# Nanobody mutations against a DUF2007 domain-containing protein

The target is a DUF2007 domain-containing protein from Prolixibacteraceae.

Target sequence: MEKDLVIVYSSDQDYQVQIAKELLDENEIESFTLNQHDSVIPTIGVIELYVNKKDQENAEKILKKLKN

Starting nanobody, numbered sequentially along the chain: QVQLQESGGGLVQPGGSLRLSCAASGLISGNYVMSWYRQAPGKERELVATTLRNSDLTQYADSVKGRFTISRDNAKNTVSLQMNSLKPEDTAVYYCNLWRYKNGEEYDYWGQGTQVTVSS

All structures and binding effects here are model predictions, and experiments might show something different.

## Trial 1: W99->R

The mutation W99->R in CDR3 underperforms in silico against the starting design, which serves as the reference. Tryptophan lies against target I62 and K65, whereas the arginine variant cannot be placed reliably. A positive charge probably suits an isoleucine and a lysine less well than a broad aromatic ring does.

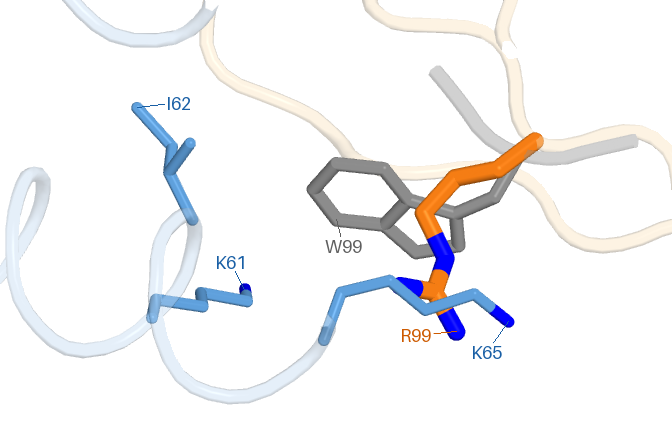
W99->R overlaid on the reference pose near target K61, I62 and K65, with the old side chain gray, the new one orange and target residues blue. Here and below, any dashes link polar atoms that lie close in one sampled model; some don't hold up in repeat predictions, and the text doesn't count them.

## Trial 2: N31->K, W99->Y and Y101->M

With N31->K, W99->Y and Y101->M together, computed binding goes down. In the reference, CDR1 residue N31 rests on target E26. In CDR3, Y101 covers target K61 and I62 and hydrogen-bonds to N58 and, through backbone, N27. The variant's pose is uncertain, and no single mutation can be blamed.

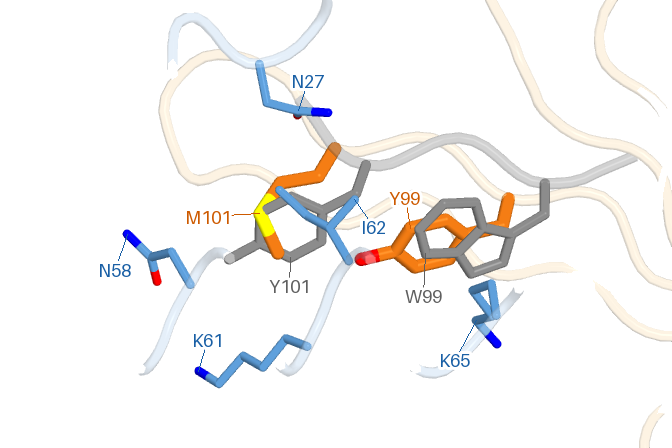
Y101->M and W99->Y beside target N27, N58, K61, I62 and K65.

## Trial 3: N31->K

Alone, N31->K also underperforms in silico. Lysine might seem a natural partner for target E26, which the asparagine touches, but no dependable pose emerges. Opposite charge is evidently not enough in this setting.

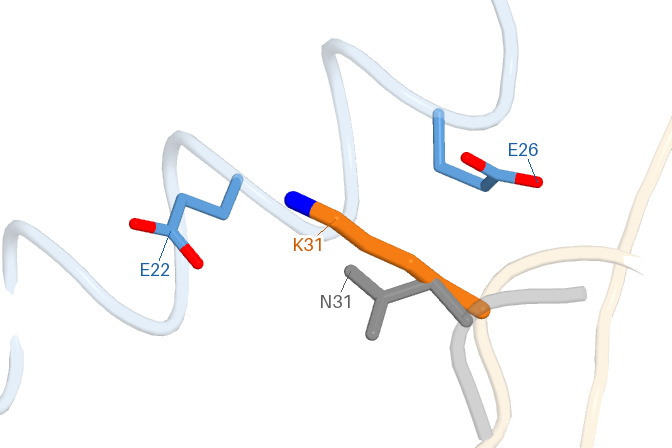
N31->K near target E22 and E26.

## Trial 4: N31->K, V33->T and Y101->M

Computed binding goes down for N31->K, V33->T and Y101->M. The CDR1 valine sits against target L23, and threonine puts a hydroxyl in place of one of its methyl groups. With the complex poorly defined, that effect cannot be separated from the others.

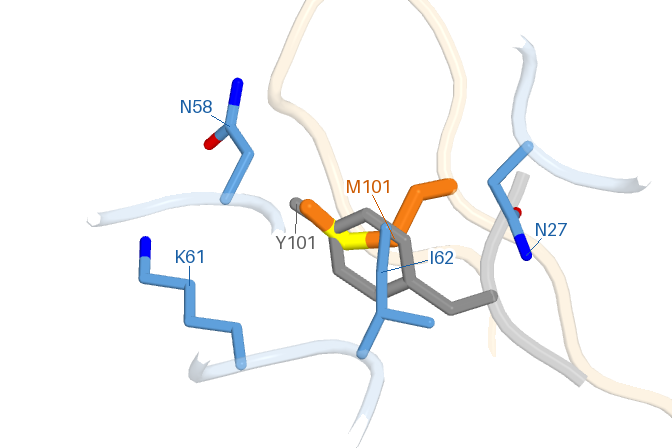
Y101->M with target N27, N58, K61 and I62.

## Trial 5: N31->K, R53->Y and Y101->M

The combination of N31->K, R53->Y and Y101->M outperforms the starting design in silico and becomes the reference. In CDR2, R53 had no stable contact, but Y53 and its neighbor N54 now form backbone hydrogen bonds with target E26, which K31 only grazes. M101 still covers target K61 and I62, without the tyrosine's hydrogen bonds.

Binder V33, S55 and Q59 lose contacts with target L23, E22 and Y15, respectively. The gain may come from CDR2 settling against E26, though this trial isolates none of the mutations.

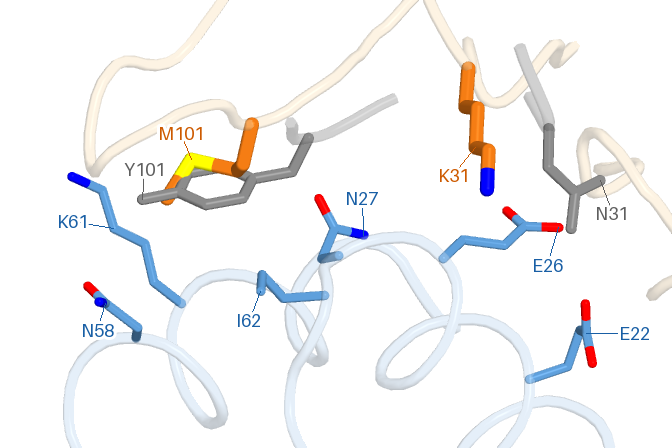
Y101->M and N31->K among target E22, E26, N27, N58, K61 and I62.

## Trial 6: Q59->Y

Q59->Y in CDR2 sends computed binding down. The glutamine leans on target I19, while the tyrosine variant has no well-defined placement. A rigid ring may be too bulky here.

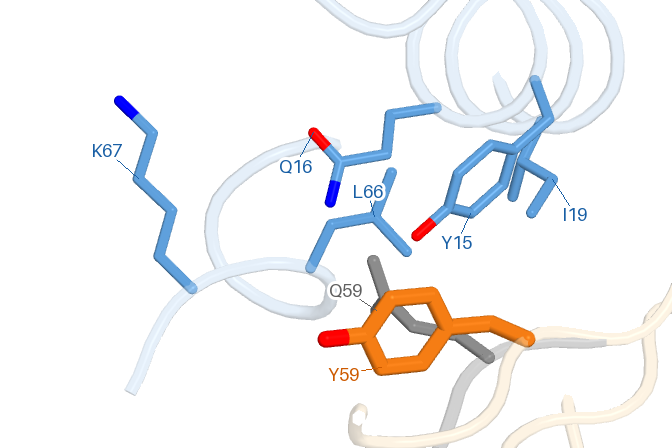
Q59->Y near target Y15, Q16, I19 and L66.

## Trial 7: L52->N

L52->N underperforms in silico by a wide margin. This CDR2 leucine nestles among I19, E22, L23 and E26, along one face of a target helix, and with asparagine the pose becomes unreliable. The likely cost is putting a polar amide against the helix's nonpolar side chains and the carbon stems of its glutamates.

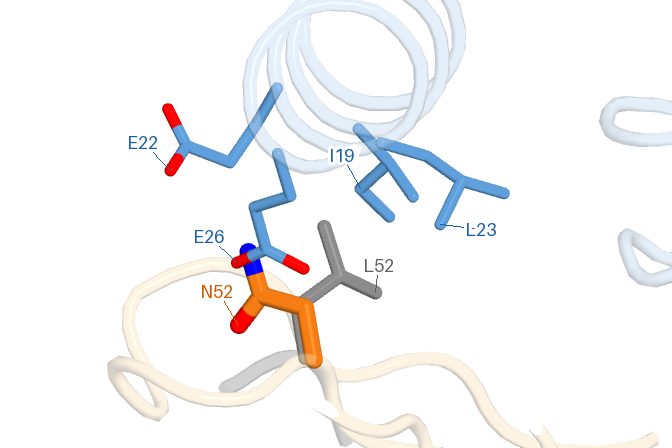
L52->N overlaid on the reference pose beside target I19, E22, L23 and E26.

## Trial 8: T50->I

Computed binding goes up with T50->I, which is carried into the reference. The CDR2 threonine makes no lasting contact, whereas isoleucine reaches target K65. Lysine has a long hydrocarbon stem beneath its charge, and the larger, nonpolar side chain plausibly fills space against it.

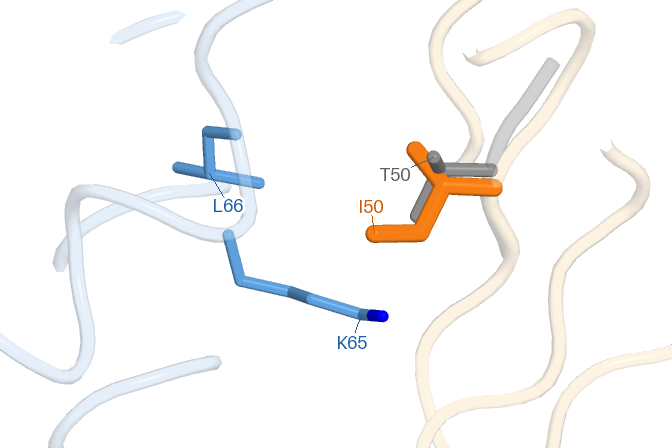
T50->I next to target K65 and L66.

## Trial 9: W99->Y

W99->Y leaves computed binding about level, so the reference keeps tryptophan. Tyrosine covers the same target residues, I62 and K65, suggesting that either aromatic ring serves. Binder V33 gains contact with target L23, and binder L47 and I50 with L66. These gains may offset the loss of binder Y37's hydrogen bond to target K65 and binder L52's contact with I19.

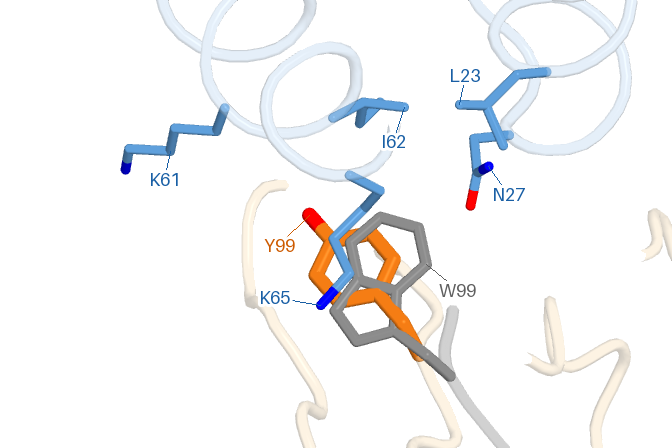
W99->Y with target L23, N27, K61, I62 and K65.

## Trial 10: Q59->N

Q59->N performs much like the reference in silico and is not adopted. In the current reference, glutamine hydrogen-bonds to the backbone of target L66, while the shorter asparagine rests on I19 instead. That hydrogen bond appears to be replaceable.

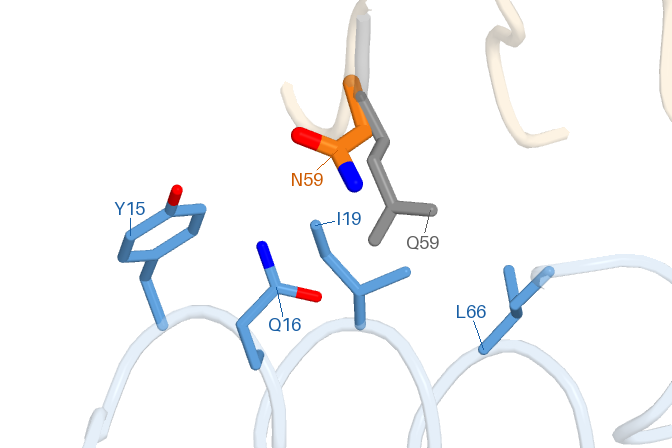
Q59->N near target Y15, Q16, I19 and L66.

## Trial 11: Y53->R

Reverting with Y53->R drives computed binding sharply down. Tyrosine lies against target E26 and holds a backbone hydrogen bond to it, but the arginine variant finds no convincing pose despite its complementary charge. This supports an important role for R53->Y in trial 5, perhaps because the ring steadies CDR2 over the glutamate.

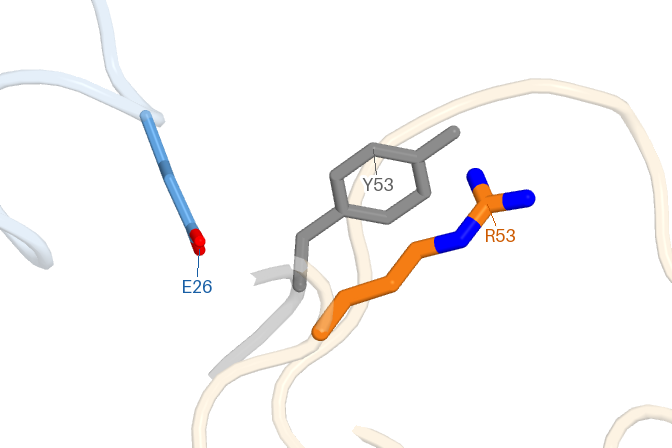
Y53->R beside target E26.

## Trial 12: G104->R

The CDR3 mutation G104->R underperforms in silico. Glycine only brushes target N58 and K61, while arginine both presses on N58 and hydrogen-bonds to it. However, binder I50 loses its contact with target K65, so the added side chain may shift the binder away from a more useful interaction.

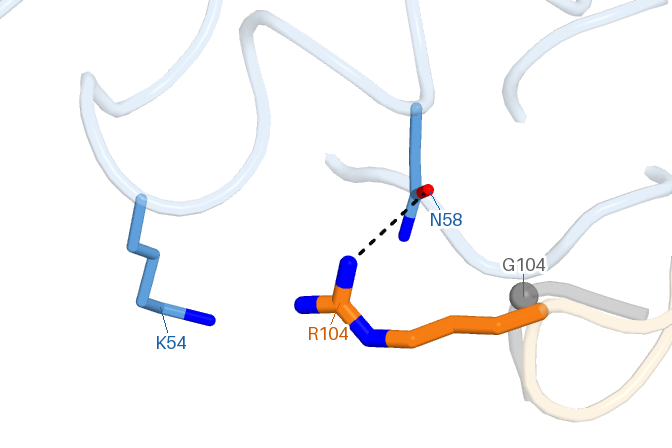
G104->R near target K54 and N58.

## Trial 13: L57->P

Computed binding goes down with L57->P in CDR2. Leucine spans target Y15, Q18 and E22, whereas proline touches Q18 and I19. Backbone hydrogen bonds disappear between binder T58 and target Y15 and between binder M101 and target N27, although the binder's own K65 gains a hydrogen bond to Y15. Proline's constrained ring probably reshapes this stretch of backbone.

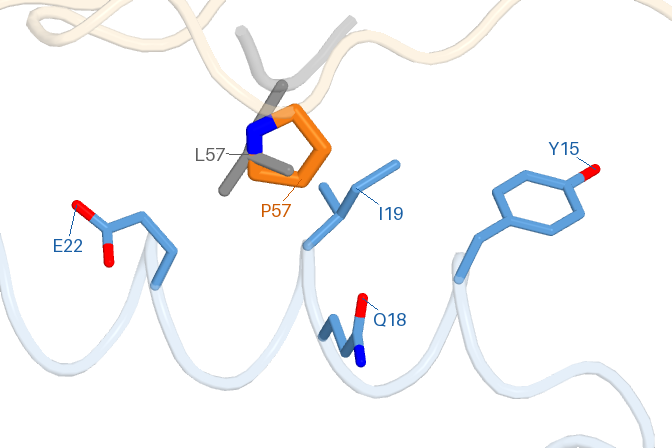
L57->P against target Y15, Q18, I19 and E22.

## Trial 14: T58->S

T58->S, which removes just a methyl group in CDR2, underperforms heavily in silico. Threonine's backbone hydrogen bond to target Y15 vanishes, and serine merely skims I19. New contacts, from binder I50 to target L66 and binder K65 to target Y15, do not compensate. Threonine's branching may hold the backbone in position for its hydrogen bond.

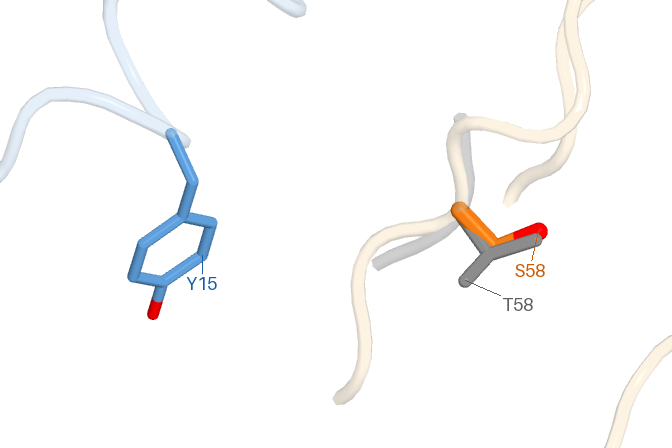
T58->S beside target Y15.

## Trial 15: Y53->F

With Y53->F, computed binding goes down. Phenylalanine retains the backbone hydrogen bond to target E26 but no longer lies against that residue, while binder S55 picks up contact with target E22. The tyrosine hydroxyl seems to matter, although the contacts show no direct bond from it.

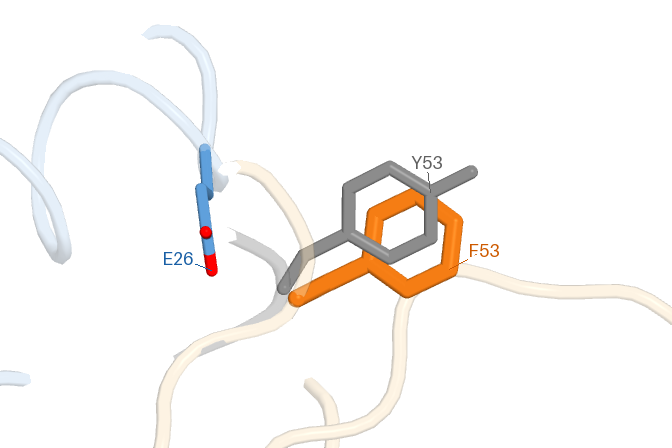
Y53->F next to target E26.

## Trial 16: G104->W

G104->W greatly underperforms the reference in silico. Where glycine hardly meets the target, tryptophan rests on N58, and binder N54 gains contact with target E26. These added contacts do not explain the drop. Since arginine also fares poorly, the loop may need glycine's small size or backbone freedom.

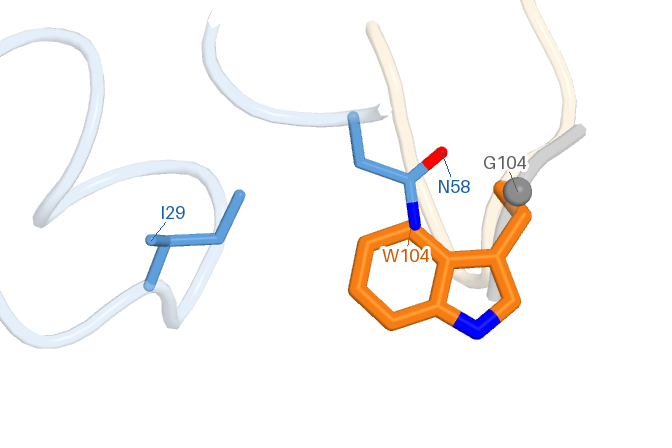
G104->W near target I29 and N58.

## Trial 17: Y53->F, T58->L and G104->D

Combining Y53->F, T58->L and G104->D sends computed binding steeply down. No trustworthy pose remains to show whether the backbone hydrogen bonds to target E26 and Y15 survive. Y53->F is unfavorable by itself, but the contributions of the leucine and aspartate are unresolved.

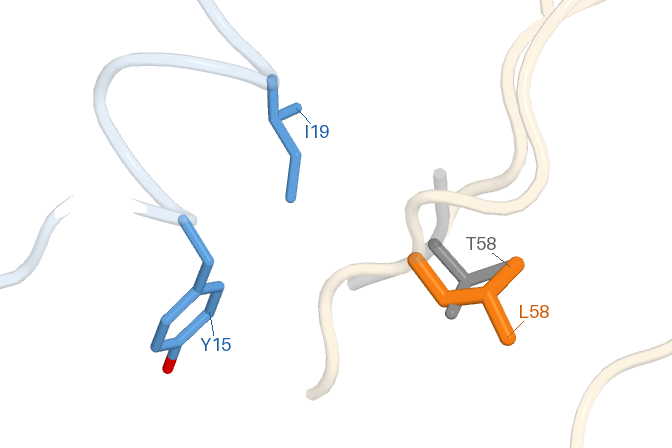
T58->L with target Y15 and I19.

## Trial 18: V33->I, Y53->K and T58->N

The set V33->I, Y53->K and T58->N underperforms severely in silico. It enlarges a residue that lightly touches target L23 and K65, and replaces the residues bonded through backbone to target E26 and Y15. The pose is uncertain. The result fits the earlier sensitivity of binder positions 53 and 58 without singling out either.

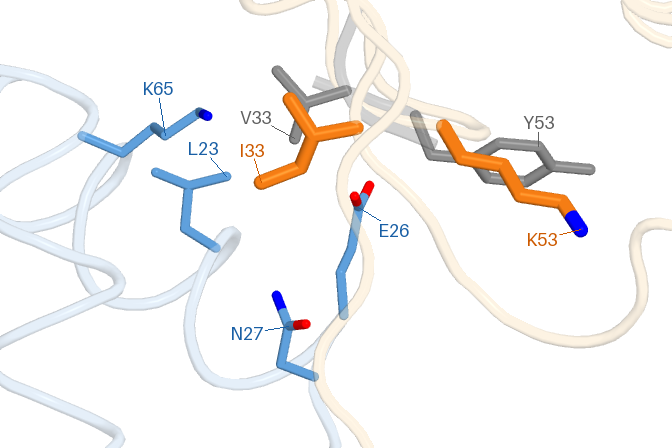
V33->I and Y53->K among target L23, E26, N27 and K65.

## Trial 19: V33->T

V33->T outperforms the reference in silico and is kept. Like valine, threonine makes only glancing contact with target L23 and K65, so local contacts do not explain the gain. Elsewhere, binder I50 reaches target L66 and binder M101 reaches target N58, suggesting a subtle adjustment of the fit. The same mutation belonged to an unfavorable combination in trial 4, which shows how little a group's result says about each member.

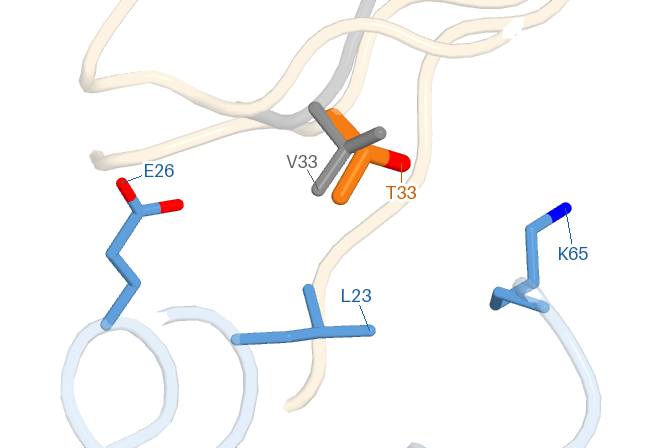
V33->T near target L23, E26 and K65.

## What the target asks of a binder

The best design carries N31->K, V33->T, T50->I, R53->Y and Y101->M. It far outperforms the starting design in silico, and its interface is predicted with confidence.

Final sequence: QVQLQESGGGLVQPGGSLRLSCAASGLISGKYTMSWYRQAPGKERELVAITLYNSDLTQYADSVKGRFTISRDNAKNTVSLQMNSLKPEDTAVYYCNLWRMKNGEEYDYWGQGTQVTVSS

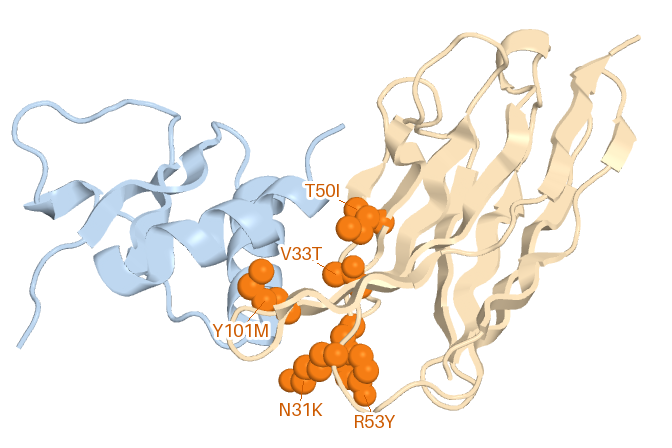
The whole final complex, with the target pale blue, the binder pale orange and side chains that differ from the start as orange spheres.

Along the target helix from Y15 to E26, the predictions favor nonpolar packing by binder L52 and L57, flanked by backbone hydrogen bonds. Binder Y53 and N54 make these bonds with target E26, and binder D56 and T58 with target Y15. Tyrosine is the preferred residue among those tried at 53, and threonine at 58.

On the target helix from N58 to L66, the predictions favor covering hydrophobic side chains and lysine stems with isoleucine at binder position 50 and tryptophan or tyrosine at 99, joined by M101. Binder Y37 and N97 hydrogen-bond to target K65, and framework residues E46 and L47 extend the interface to target N68. Threonine suits binder position 33, either glutamine or asparagine serves at 59, and glycine is best left at 104.

The predictions disfavor a polar amide at binder position 52, proline at 57, tyrosine at 59, arginine at 53 or 99, and large side chains at 104. Adding positive charge simply because the target offers a glutamate is not rewarded: close packing and a well-placed backbone appear to matter more.